# Side-chain edits in a minibinder against a Toxicofera C-type lectin domain

The binder covers a surface made mostly of loops on a C-type lectin domain-containing protein from Toxicofera. Aromatic and aliphatic side chains lie there among charged and polar ones, with a few strand residues completing the site.

Target sequence: MSQYYSLPHLIPEWLLPHEQSPGISSETCLCTRGFCGKGWVQYMNACYKVEKKPKNWNEAEMACQRYGTHAHLASIHSTEENDFIFHLMGKPLDRLNGEAYWIGGHDTFKEGTFVWTDGSRFDFQSFFPTEPNGLPGEHYLGSWYLQNGHITWNDYPIQMKFPSVCKYYLANGMYRDSTGPKQR

Starting binder sequence: GRAERRRRLRQMIRDYEIMIALYEEARAHLAAEAAERGGLSEQKRSYFRHLERKLPRSNERLAEVRRALREV

In silico complex, binder last:
Amino acid sequence: MSQYYSLPHLIPEWLLPHEQSPGISSETCLCTRGFCGKGWVQYMNACYKVEKKPKNWNEAEMACQRYGTHAHLASIHSTEENDFIFHLMGKPLDRLNGEAYWIGGHDTFKEGTFVWTDGSRFDFQSFFPTEPNGLPGEHYLGSWYLQNGHITWNDYPIQMKFPSVCKYYLANGMYRDSTGPKQR
Amino acid sequence: GRAERRRRLRQMIRDYEIMIALYEEARAHLAAEAAERGGLSEQKRSYFRHLERKLPRSNERLAEVRRALREV
């Protein structure tokens, strides 16, 4: 069981908090649909969609899956992806009022060992250094915003209701092979 | 070595102190709202309970780290 502290990752200059205006639609910002379905935004080899209606974690995962068997709550594999997803949400998160958004990480199989619902490798983390703290019943990852501009993860109980981000990978054989594992 | 362990433990203490301060600020904010408005929405009540669970655990961990530093 590893004790770990995630370093705050740096936010690219174009994502600094002063550029995060409430009310701007994510569909009209830096987002493009690319090869993704209508209403989805492409980033690298995956497609993303914001679910603005707050849900508990289980309902949020099921809502993503209803788009198709390949969609899940978003997995996150880099600082750049973490920043993209925050930008896609399109508004500041109010820490004092407990605002966050659901992502696909959970440790329900083994406390302290996180996995993604989409089955991708858990090869990146962005926890605040004191998290996760191992409280019973807090097994589900939500993302929130520190005023210093860092986007960090926390473990929450399932019954918290948050908006969420759905993700699916582009299932093109050629594109999946050329954008797949970090072998190249 | 001892010096590296002491530096790590001091950083952990600072990190816990920061997180506890953030939790306390949020709890105080919600308590003030509850007093002013005669209650909180269901979501804010859930978050308040979440903070009420986090704070004792975080203070317990901070005390453990402080003890570990004294023993280095």

The binder has 72 residues and two helices. Its first helix meets target R95, L96, F128 and W144, while its second runs past target N133, E138 and M160. None of these binders has been made or assayed, and all structures and binding effects are computed. Each variant is built on, and compared with, the running best, initially the starting design.

## R8→L/A26→L

R8→L/A26→L is predicted to weaken binding greatly. Binder R8 has no lasting target contact, whereas A26 rests against target L96. Leucine might crowd that spot, but the variant yields no reliable pose in which to check. Both edits are discarded.

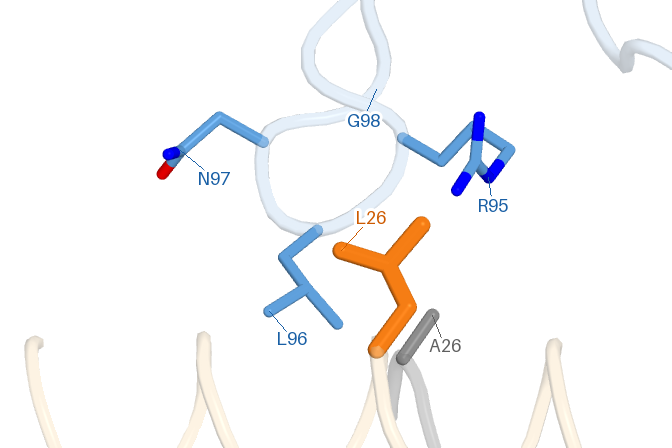
A26→L near target R95, L96, N97 and G98, with the old side chain gray, the new one orange and target residues blue. Dashes in these pictures mark polar contacts in a single prediction; the description keeps to bonds found in a majority of the models.

## D15→A/Y47→W

With D15→A/Y47→W, predicted binding is essentially unchanged. Alanine keeps the aspartate's contact with target P129 and adds F128. Tryptophan retains the tyrosine's packing on target N97 and G98, losing M160 but hydrogen-bonding to the L96 backbone. Gains and losses may cancel, and neither edit is kept.

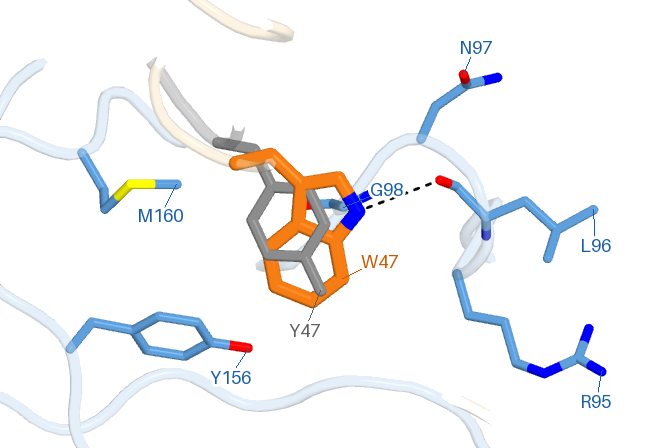
Y47→W among target R95, L96, N97, G98, Y156 and M160.

## S46→I

S46→I is computed to be favorable. On the second helix, serine touches only target M160, while isoleucine also reaches Q159. A larger nonpolar group plausibly covers the methionine and the glutamine's methylenes better. This variant becomes the running best.

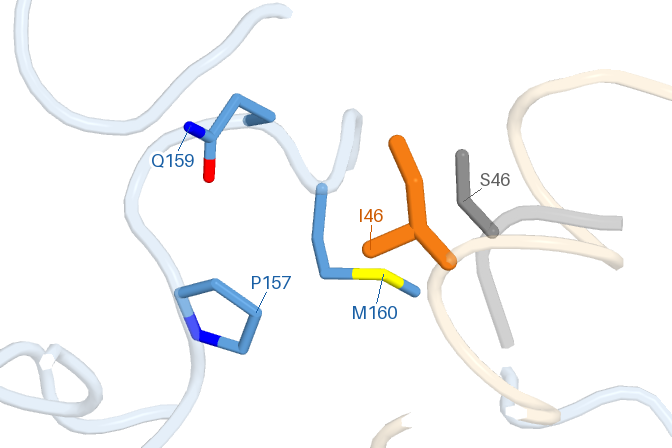
S46→I beside target P157, Q159 and M160.

## Y16→R/Y23→F

Y16→R/Y23→F leaves predicted binding about level. Arginine lies against target T130, as the tyrosine does. Phenylalanine lacks the hydroxyl that bonds to target E131 but settles against F128, suggesting that ring packing can offset this bond. The pair is not adopted.

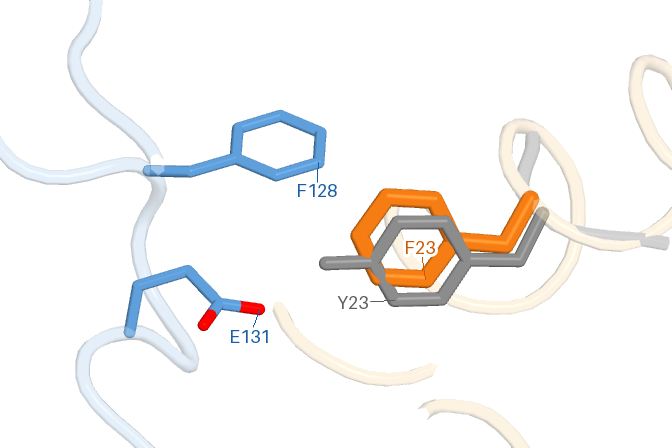
Y23→F near target F128 and E131, with the old binder superimposed on the new pose.

## Y23→L/K44→T

The predicted effect of Y23→L/K44→T is negative. Leucine loses the bond to target E131 and, unlike phenylalanine, finds no stable replacement. Threonine only grazes target N97, on which the lysine packs. Binder K54 also loses its contacts with target N133 and L135. Either edit could be responsible, and both are dropped.

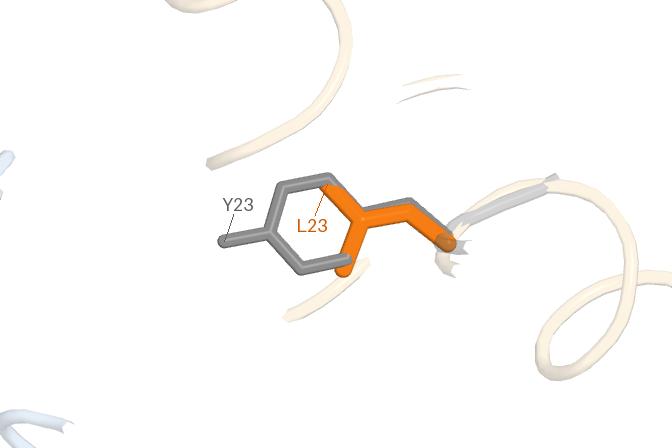
Y23→L, with the old binder superimposed on the new pose and no target residue near enough to draw.

## L30→E/K44→R

L30→E/K44→R is strongly disfavored by the calculation. Glutamate, like leucine, only brushes target L96 and N97, while arginine trades packing on N97 for a hydrogen bond. Binder A26 loses contact with target L96. A charge beside that nonpolar residue may be costly, but the contacts hardly explain so large a decline. The running best stands.

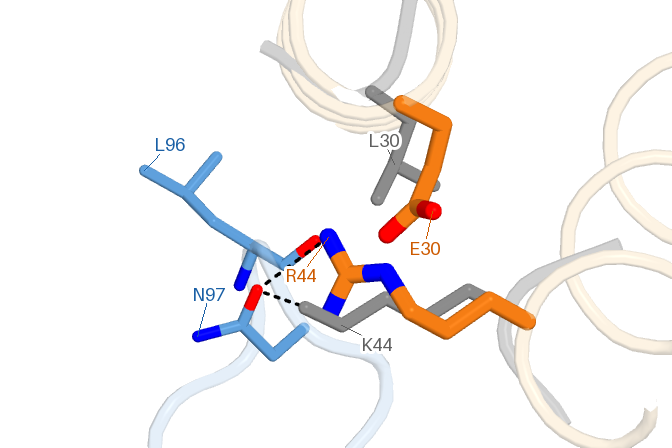
L30→E/K44→R beside target L96 and N97.

## D15→V

Predicted binding is reduced by D15→V. In the running best, the aspartate touches target F128 and P129; valine keeps only P129, and binder I18 also leaves F128. Its branched shape may fit this part of the first helix poorly, despite the nonpolar neighbors. Aspartate stays.

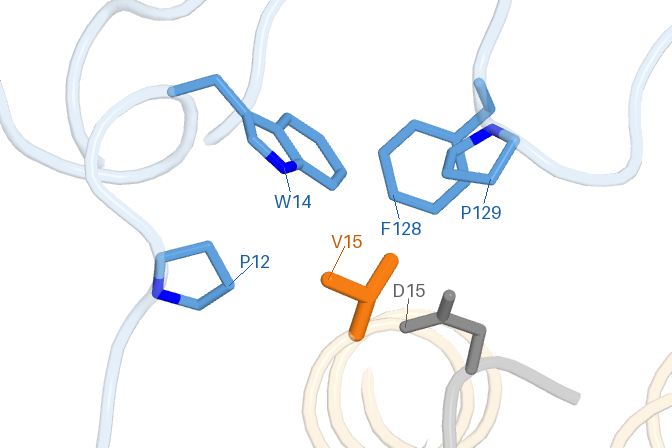
D15→V with target P12, W14, F128 and P129.

## R37→N

R37→N is computed to be about neutral. Neither side chain makes a persistent target contact, consistent with a position outside the interface. The edit is not carried forward.

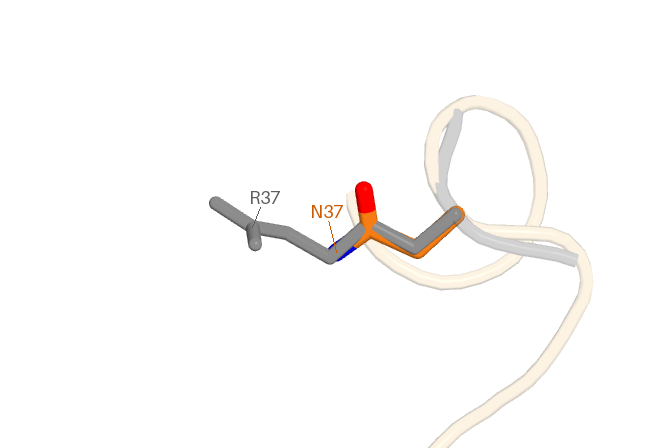
R37→N, with no target residue close enough to show.

## I46→R/E64→A

I46→R/E64→A is predicted to weaken binding. Arginine packs on target Q159 and M160 as isoleucine does, and binder position 64 stays clear of the target. The contacts offer no clear cause, although a positive charge near target K161 could be unwelcome. Both edits are set aside.

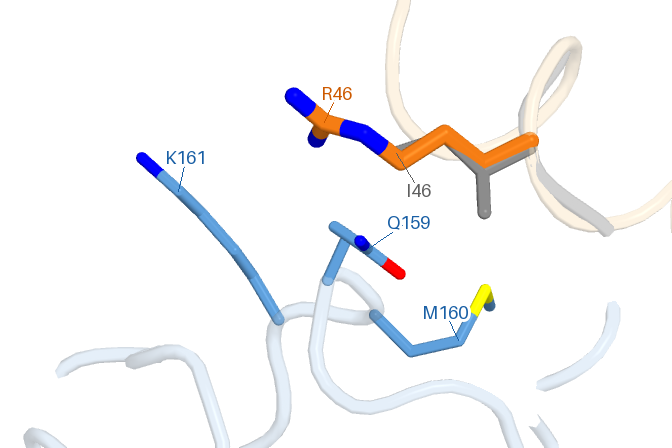
I46→R near target Q159, M160 and K161, with the old binder superimposed on the new pose.

## A26→I/Q43→A

A26→I/Q43→A is computed to be unfavorable. Isoleucine extends the alanine's contact with target L96 to R95 and W144. Truncating binder Q43, however, removes packing on target M160 and a hydrogen bond to the K161 backbone. Lost anchoring and added bulk are both plausible causes, and the pair is rejected.

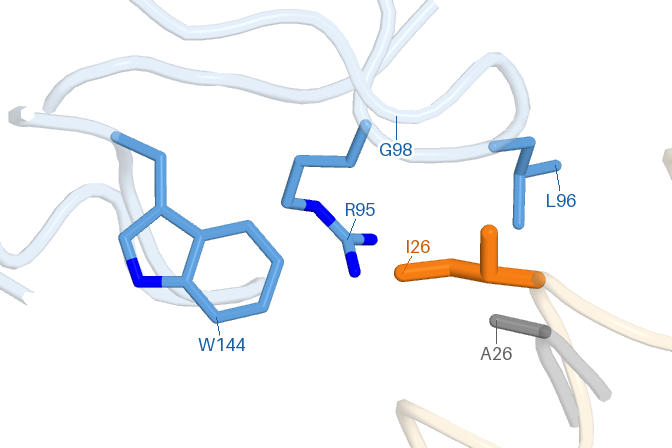
A26→I among target R95, L96, G98 and W144.

## D15→L/K44→E

For D15→L/K44→E, predicted binding is reduced. Leucine, like valine, holds target P129 but loses F128, and glutamate scarcely reaches target N97, against which the lysine rests. Both positions give up packing, so the effect cannot be assigned to one. Neither edit is retained.

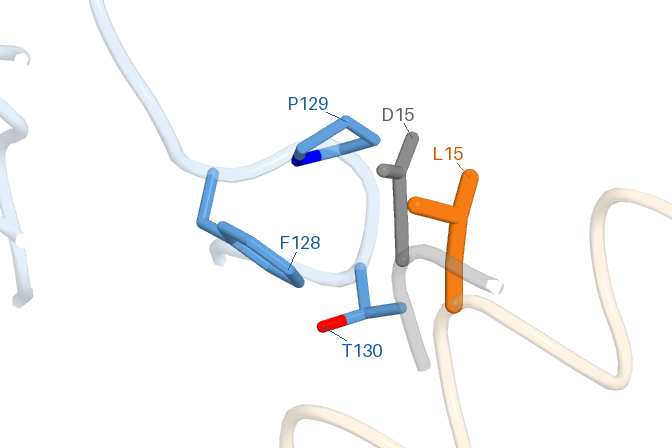
D15→L beside target F128, P129 and T130.

## A26→V

The calculation disfavors A26→V. Valine touches target L96 just as alanine does, but nearby contacts rearrange, and binder Y47 loses its packing on target N97, as it does in the A26→I variant. This lone edit suggests that the first helix has little spare room here, which fits the leucine and isoleucine results. Alanine remains.

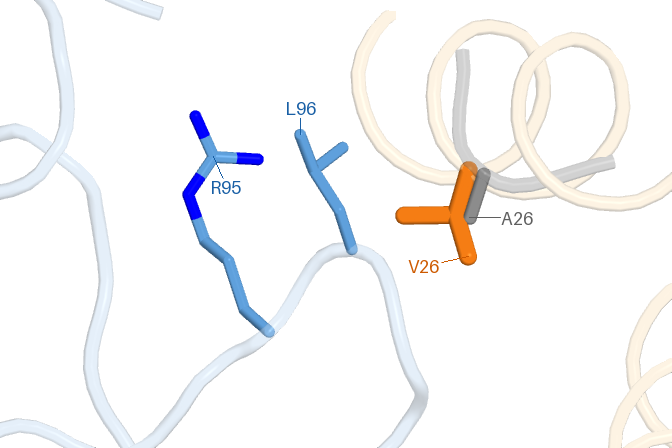
A26→V against target R95 and L96.

## I46→Y/H50→N

I46→Y/H50→N has a negative predicted effect. Tyrosine keeps target M160 but exchanges Q159 for P157. Binder H50 hydrogen-bonds to target E138 and N154 and packs on Y156, whereas asparagine only skims L135 and E138. Losing the ring is a plausible cost, though it is not tested alone. The variant is discarded.

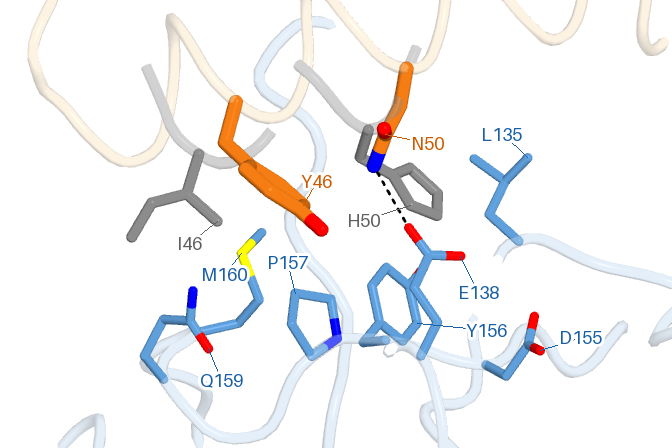
I46→Y/H50→N with target L135, E138, D155, Y156, P157, Q159 and M160.

## Y47→L

Y47→L is predicted to weaken binding. Tyrosine spans target N97, G98 and M160, while leucine reaches only G98. Since the tryptophan variant is roughly neutral, a broad aromatic face seems to suit this gap between loops. Tyrosine is kept.

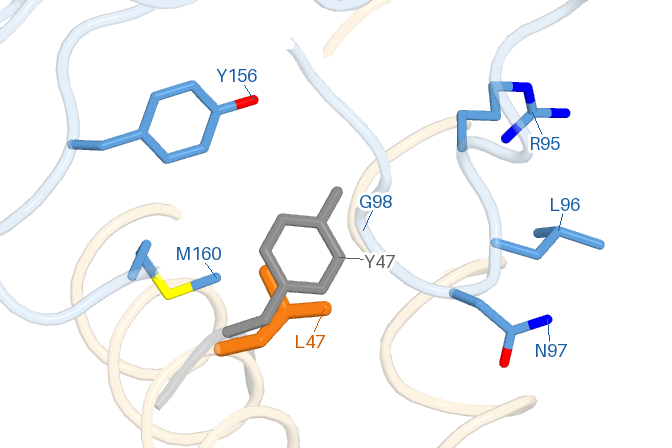
Y47→L among target R95, L96, N97, G98, Y156 and M160.

## L30→F/Q43→W

L30→F/Q43→W is computed to be highly unfavorable. Binder L30 sits at the fringe of target L96 and N97, and Q43 bonds to the backbone of target K161. Either new ring might obstruct the fit, but no dependable pose emerges to show how. The running best is unaltered.

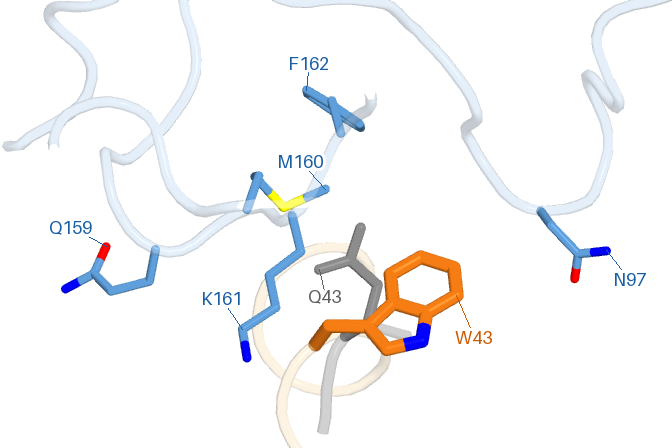
Q43→W near target N97, Q159, M160, K161 and F162.

## H50→W/S58→Q

Predicted binding is improved by H50→W/S58→Q. Tryptophan preserves the histidine's hydrogen bond to target E138 and packing on Y156. It packs on target N154 instead of bonding to it, and gains a bond to the D155 backbone. Glutamine, like serine, makes only glancing contact near target N133. The larger ring, still a hydrogen-bond donor, is the likelier contributor, although neither edit is isolated. Both enter the running best.

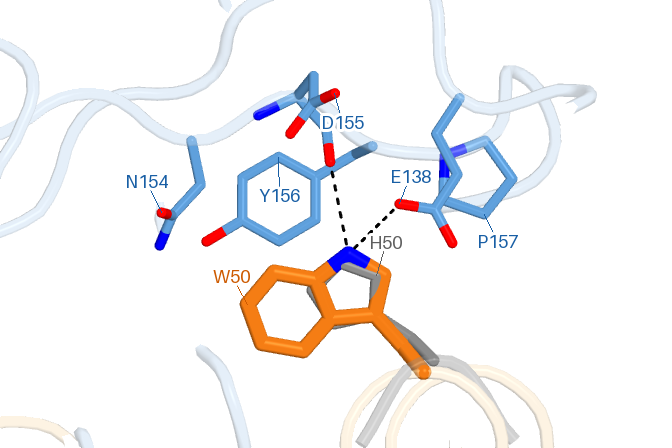
H50→W among target E138, N154, D155, Y156 and P157.

## P56→E/E64→R

P56→E/E64→R is favored by the calculation. Neither position holds a lasting target contact before or after. Elsewhere, binder I18 regains target F128 and L22 gains contacts with target R95 and Y145, while Y16 and M19 leave target P129. Removing a proline may regularize the second helix, but the contacts do not establish the cause. Both edits are kept.

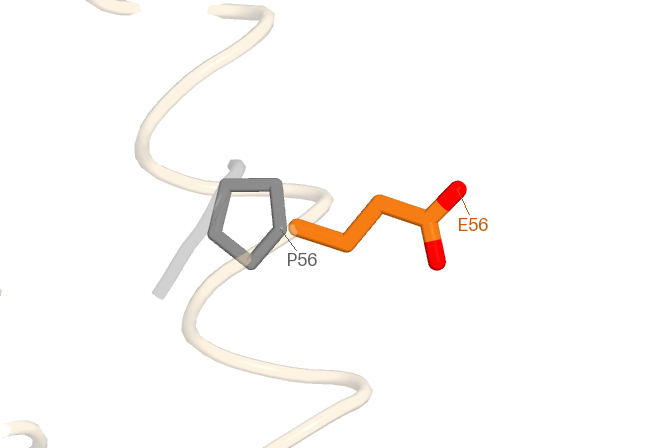
P56→E, with no target residue within drawing range.

## The design carrying S46→I/H50→W/P56→E/S58→Q/E64→R

The best design overall combines these edits, and its predicted binding is greatly improved over the start. In its confidently modelled interface, binder Q58 now hydrogen-bonds to target T130 and E131.

Final binder sequence: GRAERRRRLRQMIRDYEIMIALYEEARAHLAAEAAERGGLSEQKRIYFRWLERKLERQNERLARVRRALREV

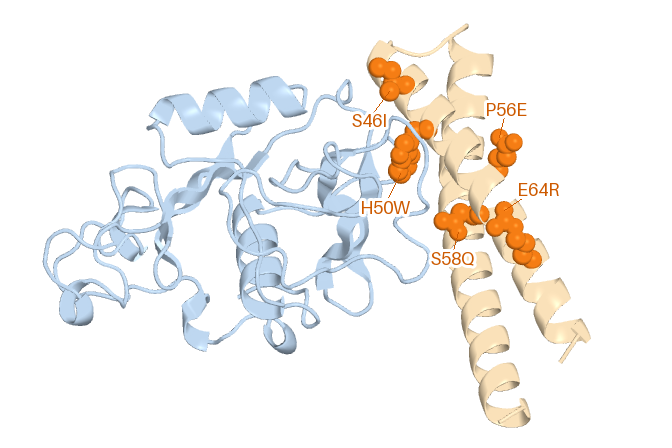
The final complex, with the target pale blue, the binder pale orange and side chains that differ from the start as orange spheres.

## What the target asks of a binder

On the binder's second helix, the predictions favor a nonpolar side chain such as isoleucine at 46 against target M160, an aromatic at 47 over target N97 and G98, and a large hydrogen-bonding ring at 50 beside target E138 and Y156. The favored designs also keep Q43 and K44, although these are edited only in pairs. Binder R53 and K54, never varied, supply positive charge to target E138, with K54 also reaching E131 and D155.

On the first helix, the predictions favor alanine at 26 against target L96, and appear to tolerate either tyrosine or phenylalanine at 23. Unedited binder I18, M19 and L22 pack around target F128, W144 and Y145, and E25 pairs with target R95.

The calculations argue against enlarging binder position 26, placing valine at 15 or shrinking 47 to leucine. Paired edits also counsel caution over losing the rings at 23 and 50, replacing L30 or keeping a proline within the second helix.